# Shaping a nanobody against a DUF465 protein

A lone phenylalanine stands among leucines and charged side chains on the helical site of our target, a DUF465 domain-containing protein. The binder is a nanobody with three binding loops, CDR1 to CDR3. Every structure here is computed, and every binding outcome is inferred from those models, not measured.

Target sequence: MAEQDERELQAELARLQQEHRDLDAAIDALHQSPAPDLLRLQRLKKRKLLLRDRIAFIEDQITPDIIA

Starting nanobody: QVQLQESGGGLVQAGGSLRLSCTTSGRGLLLMAFSWFRQAPGEEREFVGAITAFRGYTYYADSVKGRFTISRDNAKNTFYLQMNSLKTEDTAVYYCAAEIFSGGSLFDSQEYWGQGTQVTVSS

In silico complex, binder last:
Amino acid sequence: MAEQDERELQAELARLQQEHRDLDAAIDALHQSPAPDLLRLQRLKKRKLLLRDRIAFIEDQITPDIIA
Amino acid sequence: QVQLQESGGGLVQAGGSLRLSCTTSGRGLLLMAFSWFRQAPGEEREFVGAITAFRGYTYYADSVKGRFTISRDNAKNTFYLQMNSLKTEDTAVYYCAAEIFSGGSLFDSQEYWGQGTQVTVSS
């Protein structure tokens, strides 16, 4: 992997990890609402799952599984 | 473009099981997730569940959690919705959707939808 490409992947990973933390906070805030917007909560939970999956994908690109 | 084709719908008695399939076609696509939605007459479309493309993380609506399971067969470009312990309120047209990375941002995605398959649960 070219050093510039890895640096870009590392930067993307950091952005996604921050978004994931922000999403956790937003989901927690909605759960504590007395009348939570269930559609919005569902969308945030789905987005969190997509972030986890994309984070895993980028981590695999940086340190690929060499054992199989 | 991505095309989605649902199959497996039909009539089933309450307490029964049914498996829906969604076959995708298209090349060179960066897939992010597959989802199932449903819509009963006079109702808004309701999210059922999703599975992510890389690690296969799943998320389900509370109304179906524990009864429905999403799985994927990458070799066949197909994903499934296994529906167990069906109730009459599960009666709906079920749609599959694919969320595909569409350009410059990770979250600039395009959703593609199938035509729907009818599931009718009789008491």
């Amino acid at each position: 992997m070219a050093e510039q490409d890895e640096r870009e992947l590392q930067a993307e990973l950091a952005r996604l990890q921050q978004e994931h933390r922000d999403l956790d906070a937003a989901i927690d805030a909605l759960h504590q609402s007395p009348a939570p917007d269930l559609l919005r909560l569902q969308r945030l939970k789905k987005r969190k799952l997509l972030l986890r999956d994309r984070i895993a994908f980028i981590e695999d690109q940086i340190t690929p599984d060499i054992i199989a | 473009q991505v095309q989605l084709q649902e199959s497996g719908g039909g009539l089933v008695q309450a307490g029964g099981s049914l498996r829906l399939s969604c076959t995708t076609s298209g090349r060179g696509l960066l897939l992010m997730a597959f989802s199932w939605f449903r819509q009963a007459p006079g109702e808004e479309r309701e999210f059922v569940g999703a599975i992510t493309a890389f690690r296969g993380y799943t998320y389900y609506a509370d109304s179906v959690k524990g009864r429905f399971t999403i799985s994927r067969d990458n070799a066949k470009n197909t994903f499934y919705l296994q529906m167990n312990s069906l109730k009459t309120e599960d009666t709906a047209v079920y749609y599959c959707a694919a969320e595909i990375f569409s350009g410059g941002s990770l979250f600039d995605s395009q959703e593609y939808w199938g035509q729907g398959t009818q599931v009718t649960v009789s008491s």

Numbering runs sequentially along each chain, without an antibody scheme. All mutations are in the binder, and each mutant is compared with the reference, the best design so far.

## 1. Alanine 53 to glycine, phenylalanine 107 to asparagine

Ala53 in CDR2 grazes target Asp53, while Phe107 in CDR3 rests against target Glu19 and Arg47. With only these two mutations, would binding stay the same?

Result: No, it is predicted to increase, and this mutant becomes the reference. Gly53 still grazes the aspartate and Asn107 has no stable contact, but binder Leu31, Phe101 and Leu106 gain target Phe57, Leu16 and Arg47, respectively. Removing bulk may let the loops settle, though neither mutation can be credited alone.

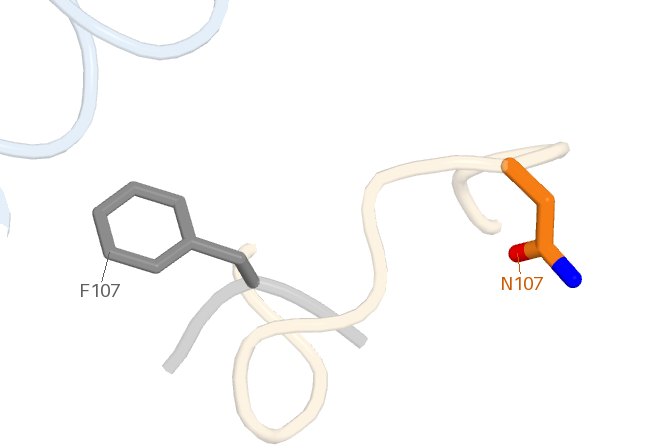
Phenylalanine 107 to asparagine, with the old binder overlaid on the new pose: old side chains are gray, new ones orange and target residues blue, though none is near enough to draw here. Only one of the repeated predictions is pictured each time, with dashes for its possible hydrogen bonds; only those that persist from model to model count as bonds in the text.

## 2. Arginine 55 to isoleucine, tyrosine 57 to asparagine

In CDR2, Arg55 touches target Ala56 and hydrogen-bonds through its backbone to target Asp53. Tyr57 lies across target Leu49, Arg52 and Asp53. Should you prioritize this mutant?

Result: No, predicted binding falls. Ile55 keeps the arginine's contacts, but Asn57 only brushes target Leu49, and the pose shifts. Losing the broad aromatic ring is a plausible cause, although the two mutations are not separated.

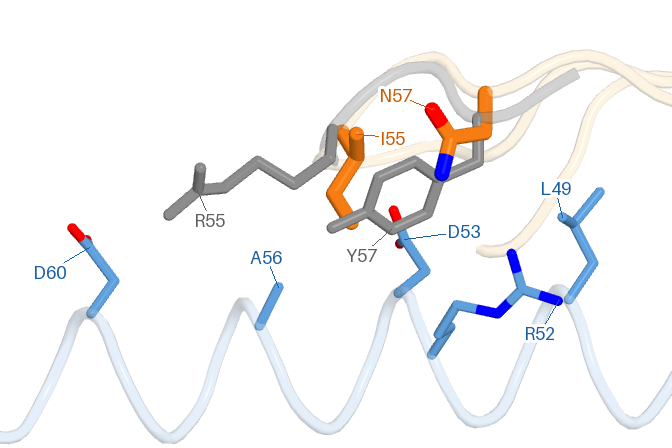
Arginine 55 to isoleucine and tyrosine 57 to asparagine, with target Leu49, Arg52, Asp53, Ala56 and Asp60.

## 3. Phenylalanine 54 to leucine

Phe54 in CDR2 nestles against target Ala56, Phe57 and Asp60, and its backbone bonds to target Asp53. Does the leucine mutant lose affinity?

Result: Yes, predicted affinity drops sharply. The complex cannot be modelled reliably, so the new contacts are unknown. Leucine is also hydrophobic, which suggests that this patch needs the size or flatness of a ring.

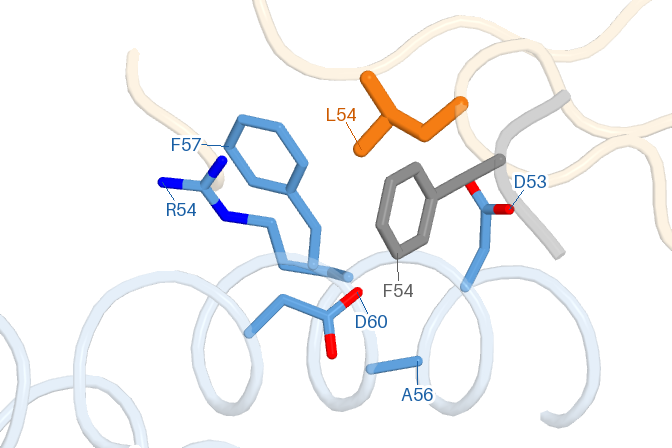
Phenylalanine 54 to leucine, with target Asp53, Arg54, Ala56, Phe57 and Asp60.

## 4. Alanine 33 to leucine, threonine 52 to serine

Ala33 in CDR1 scarcely reaches target Leu50. Thr52 in CDR2 touches target Leu49 and hydrogen-bonds to target Asp53. Is this pair predicted to strengthen or weaken binding?

Result: It is predicted to strengthen it, and both mutations are carried forward. Leu33 contacts target Lys46, Leu49 and Leu50. Ser52 keeps the bond to target Asp53, and the backbone of binder Gly53 joins in. Leucine probably fills a hydrophobic gap while serine may make room, but their shares are unknown.

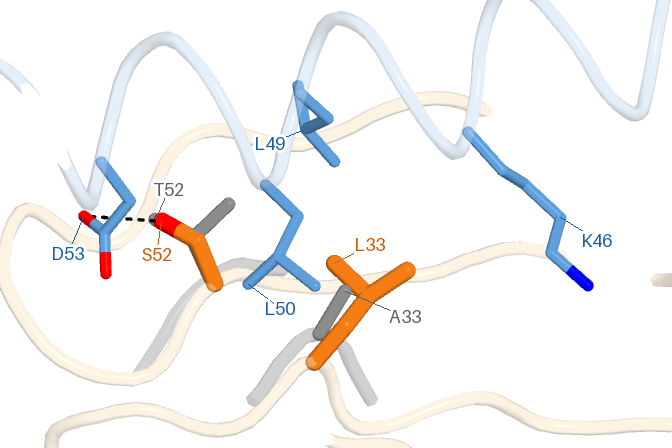
Alanine 33 to leucine and threonine 52 to serine, with target Lys46, Leu49, Leu50 and Asp53.

## 5. Leucine 30 to isoleucine

Leu30 in CDR1 makes only glancing contact with target Asp53. Does the isoleucine mutant show enhanced affinity?

Result: No, predicted affinity is comparable, and the reference stands. Ile30 leans on target Phe57, but either hydrophobic isomer seems to serve here.

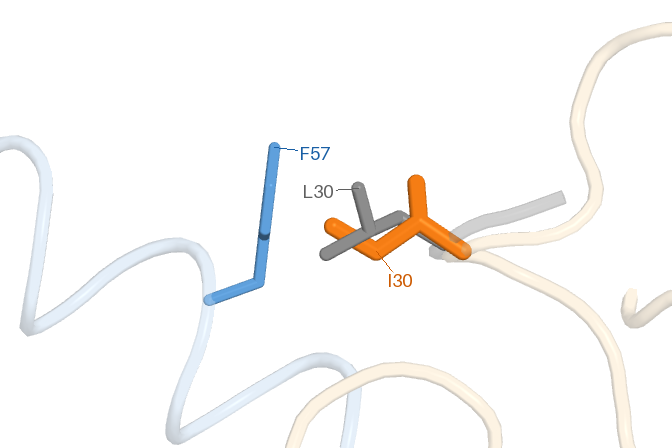
Leucine 30 to isoleucine, with target Phe57.

## 6. Serine 102 to threonine

Ser102 in CDR3 has no lasting contact with the target. With threonine there, how does the binder compare with the reference?

Result: It is predicted to bind comparably, so serine stays. Thr102 also makes no stable contact, which probably explains the tolerance. Binder Leu31 loses target Phe57 without evident cost.

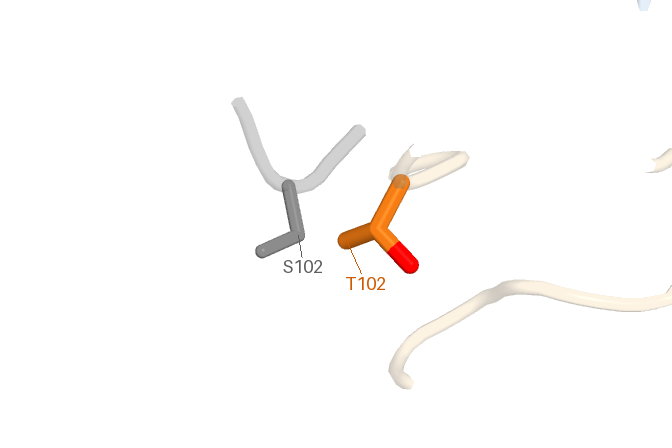
Serine 102 to threonine, with no target residue near enough to draw.

## 7. Tyrosine 59 to arginine, leucine 106 to arginine

Tyr59 in CDR2 spans target Gln42, Lys45, Lys46 and Leu49, while Leu106 in CDR3 meets target Arg47 and Leu51. If these arginines were the only differences, would binding remain the same?

Result: No, it is predicted to decrease greatly, and no dependable pose emerges. Both mutations put positive charge where the target is already basic, so repulsion and lost packing are likely causes. Either position could be responsible.

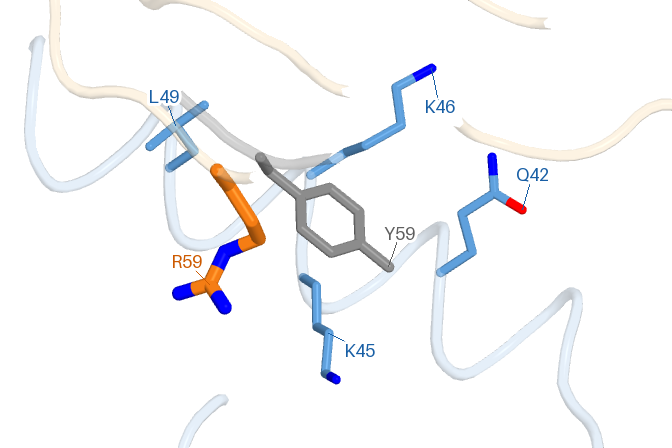
Tyrosine 59 to arginine, with target Gln42, Lys45, Lys46 and Leu49.

## 8. Phenylalanine 101 to glutamate

Phe101 in CDR3 sits against target Leu50. Should the glutamate mutant be high on your list to make?

Result: No, move it down, since modelled binding falls. Glu101 forms a salt bridge with target Arg54, but binder Leu33 and Tyr59 lose target Leu49, and binder Leu31 loses target Phe57. The charge pair apparently cannot repay the lost hydrophobic packing.

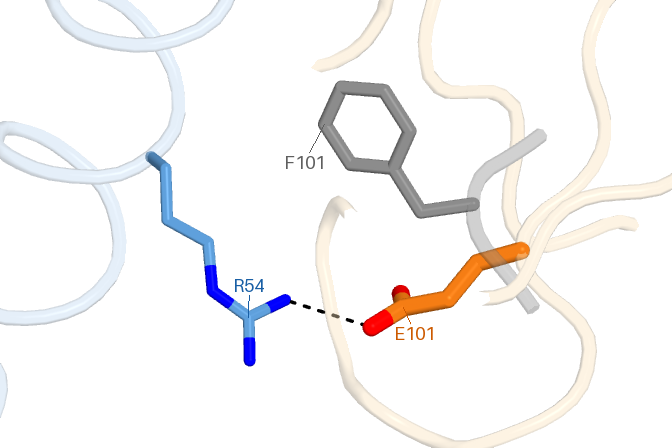
Phenylalanine 101 to glutamate, with target Arg54 and the old binder overlaid on the new pose.

## 9. Arginine 55 to histidine

Arg55 in CDR2 touches target Ala56 and bonds through its backbone to target Asp53. Does histidine here cost affinity?

Result: Yes, affinity is predicted to fall. His55 preserves those contacts, but binder Gly53 loses its bond to target Asp53, and binder Tyr59 leaves target Leu49. Arginine may support the loop's shape or complement nearby target acids better than a mostly neutral histidine.

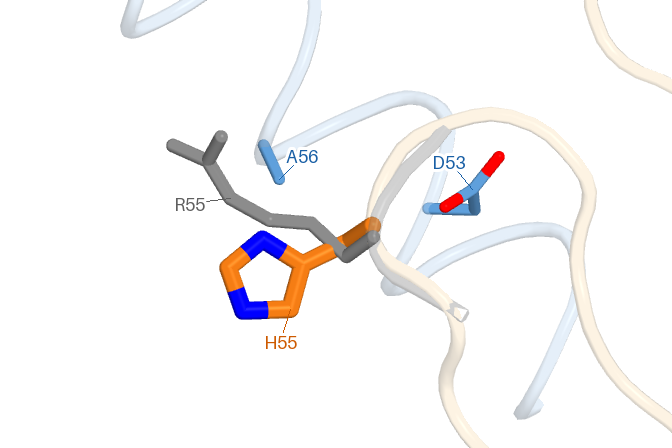
Arginine 55 to histidine, with target Asp53 and Ala56.

## 10. Serine 109 to threonine

Ser109 in CDR3 makes no consistent target contact. Is threonine expected to strengthen or weaken binding?

Result: It is expected to strengthen it, giving a new reference. Thr109 only skims target Leu50, but binder Leu106 gains contact with target Leu16 and Glu19, plus a backbone hydrogen bond to target Arg47. The added methyl group may act indirectly, by positioning CDR3.

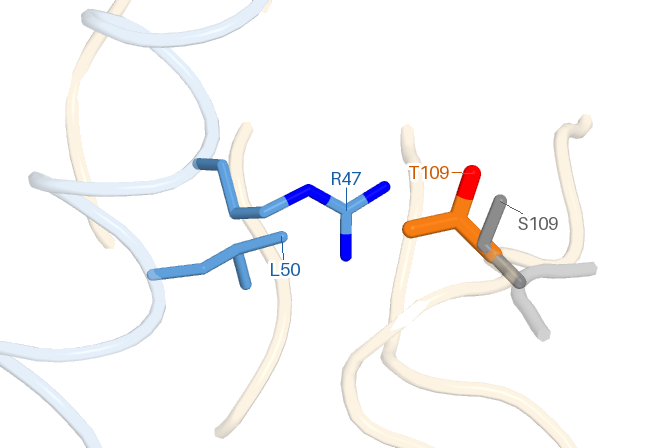
Serine 109 to threonine, with target Arg47 and Leu50.

## 11. Leucine 31 to glycine, leucine 106 to valine

Leu31 in CDR1 rests on target Phe57. Leu106 touches target Leu16, Glu19 and Leu51, with a backbone bond to target Arg47. Does shortening both enhance affinity?

Result: No, computed affinity is diminished. Gly31 merely grazes target Leu50, while Val106 keeps target Glu19 and the backbone bond but loses the target leucines. Reduced hydrophobic contact or a more flexible CDR1 could explain the decline.

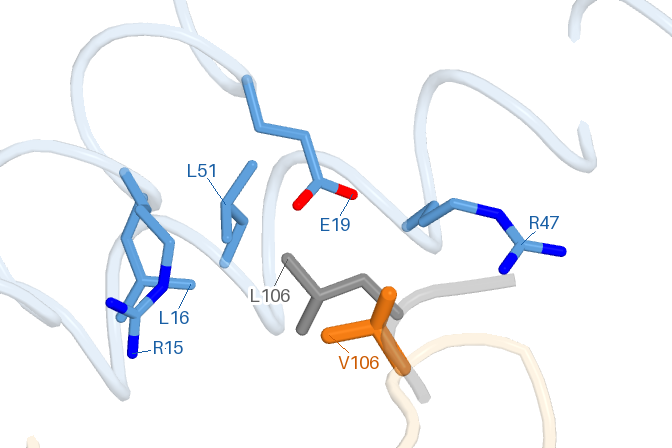
Leucine 106 to valine, with target Arg15, Leu16, Glu19, Arg47 and Leu51.

## 12. Leucine 30 to isoleucine, leucine 106 to valine

In the current reference, Leu30 touches target Phe57, and Leu106 engages target Leu16, Glu19, Arg47 and Leu51. After both mutations, how does binding compare?

Result: It is comparable in the prediction, and neither mutation is kept. Ile30 retains target Phe57, while Val106 holds only target Glu19. Valine thus seems tolerable, which points to binder Gly31 as the likelier problem in mutant 11.

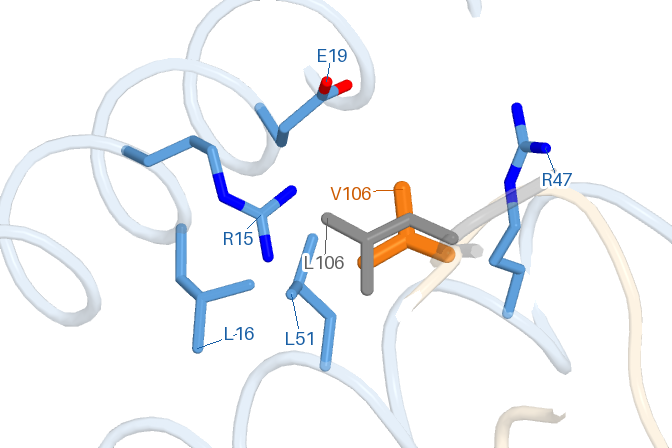
Leucine 106 to valine, beside target Arg15, Leu16, Glu19, Arg47 and Leu51.

## 13. Phenylalanine 101 to serine

Phe101 now covers target Arg47, Leu50 and Leu51. With serine as the only change, would binding hold steady?

Result: No, it is predicted to decrease. Ser101 has no stable contact, and binder Leu106 trades target Leu16 and Glu19 for packing against target Arg47, Leu50 and Arg54. Together with the glutamate mutant, this suggests that position 101 needs a large nonpolar side chain.

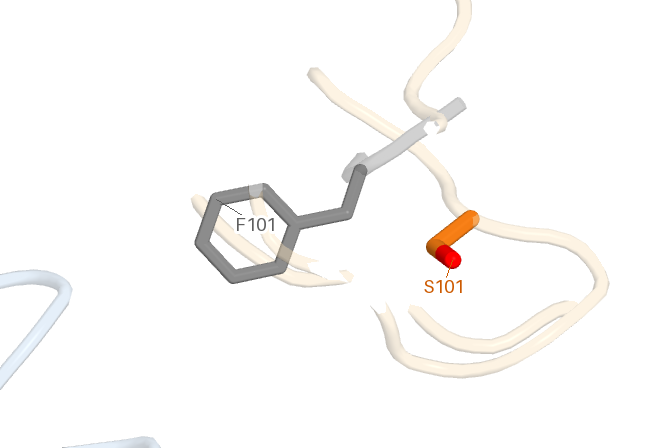
Phenylalanine 101 to serine, with the old binder overlaid on the new pose and no target residue near enough to draw.

## 14. Leucine 31 to alanine, phenylalanine 54 to tyrosine

Binder Leu31 and Phe54 both meet target Phe57, and Phe54 also engages target Asp53, Ala56 and Asp60. Does this mutant deserve priority?

Result: No, predicted binding falls. Tyr54 keeps the old contacts and hydrogen-bonds to target Asp60, which also forms a salt bridge with binder Arg55. However, Ala31 loses touch with the target, and binder Phe101 loses its packing. Shrinking position 31 is again a suspect, although tyrosine may contribute.

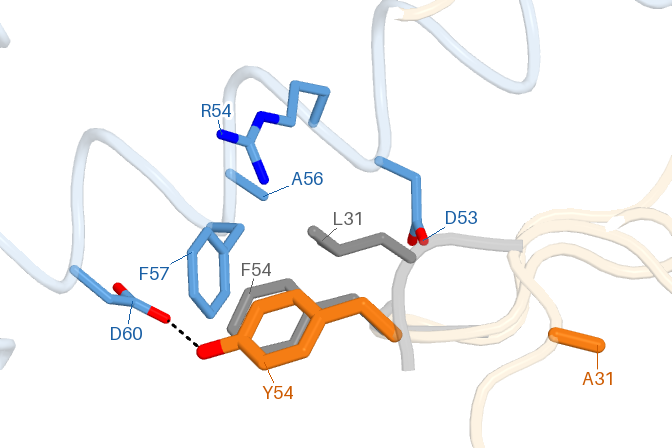
Leucine 31 to alanine and phenylalanine 54 to tyrosine, with target Asp53, Arg54, Ala56, Phe57 and Asp60.

## 15. Methionine 32 to isoleucine

Met32 in CDR1 only brushes target Leu50. Does the isoleucine mutant lose affinity?

Result: Yes, the predicted loss is large. Ile32 has no persistent contact, binder Leu33 and Tyr59 lose target Leu49, and binder Phe101 loses target Arg47. Methionine's own light contact cannot explain this. It may support the loops in a way that a branched side chain cannot.

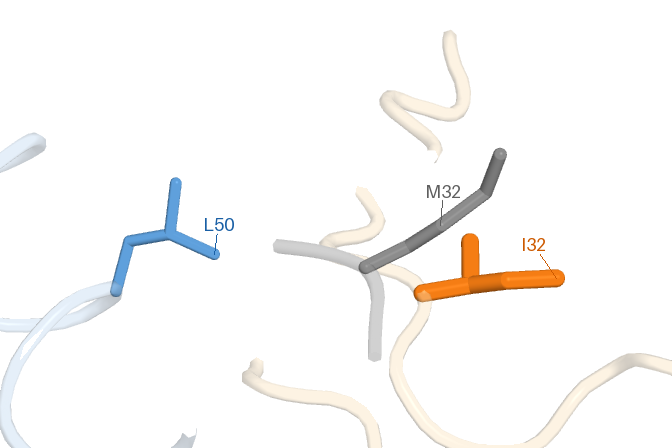
Methionine 32 to isoleucine, with target Leu50.

## 16. Methionine 32 to isoleucine, leucine 106 to valine

Met32 grazes target Leu50, while Leu106 engages target Leu16, Glu19, Arg47 and Leu51. Is the combination predicted to strengthen or weaken binding?

Result: It is predicted to weaken it greatly. Ile32 does contact target Leu50, but Val106 only skims target Glu12 and Arg54, and binder Leu31 and Leu33 lose contacts. Since isoleucine alone is very costly, a disturbed CDR1 is the likely cause.

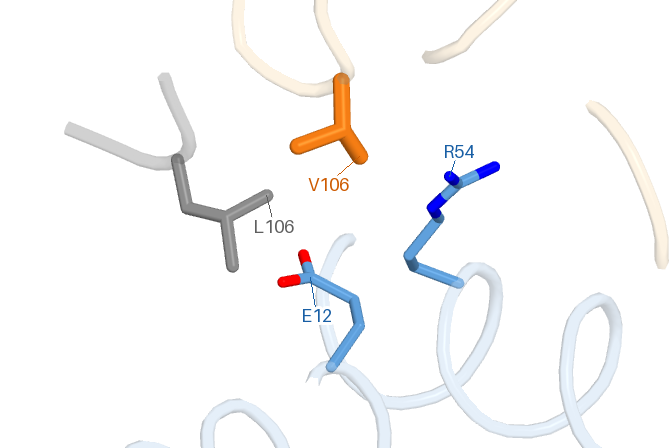
Leucine 106 to valine, with target Glu12 and Arg54 and the old binder overlaid on the new pose.

## What this target wants

The best design is mutant 10, which carries Leu33, Ser52, Gly53, Asn107 and Thr109. It is predicted to bind far better than the starting nanobody, with moderate confidence in its modelled interface.

Final sequence: QVQLQESGGGLVQAGGSLRLSCTTSGRGLLLMLFSWFRQAPGEEREFVGAISGFRGYTYYADSVKGRFTISRDNAKNTFYLQMNSLKTEDTAVYYCAAEIFSGGSLNDTQEYWGQGTQVTVSS

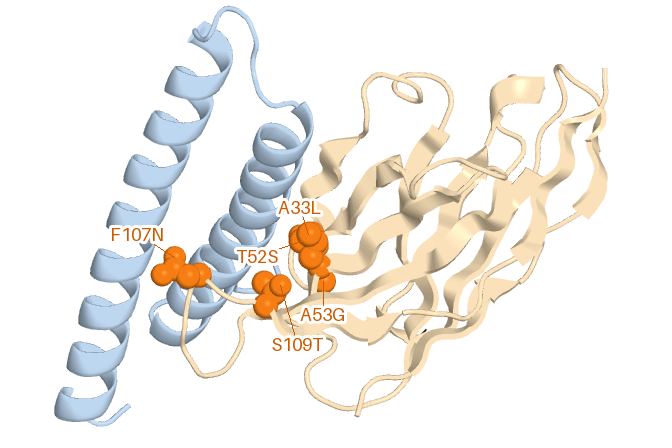
The final complex, with the target pale blue, the binder pale orange and side chains that differ from the start as orange spheres.

The predictions favor a CDR2 that surrounds target Asp53 with hydrogen bonds, from binder Ser52 and the backbone of positions 53 to 55. They favor phenylalanine at binder position 54 beside target Phe57, arginine at 55, and tyrosines at 57 and 59 along the helix. Binder Glu99 pairs with target Lys46, and framework Phe47 meets target Gln42 and Lys46, though neither is tested by mutation.

Target Leu49, Leu50 and Leu51 appear to want hydrophobic cover from binder Leu33, Phe101 and Leu106, with valine tolerated at 106. Leucine seems preferred at binder position 31, while binder Met32 and Thr109 matter despite little direct contact. Binder positions 30 and 102 accept conservative changes.

In the binder, the predictions argue against polar replacements at 101, leucine at 54, histidine at 55, isoleucine at 32 and paired arginines at 59 and 106. They probably also disfavor small side chains at 31 and 57, and they give no reason to trade hydrophobic packing for a new salt bridge.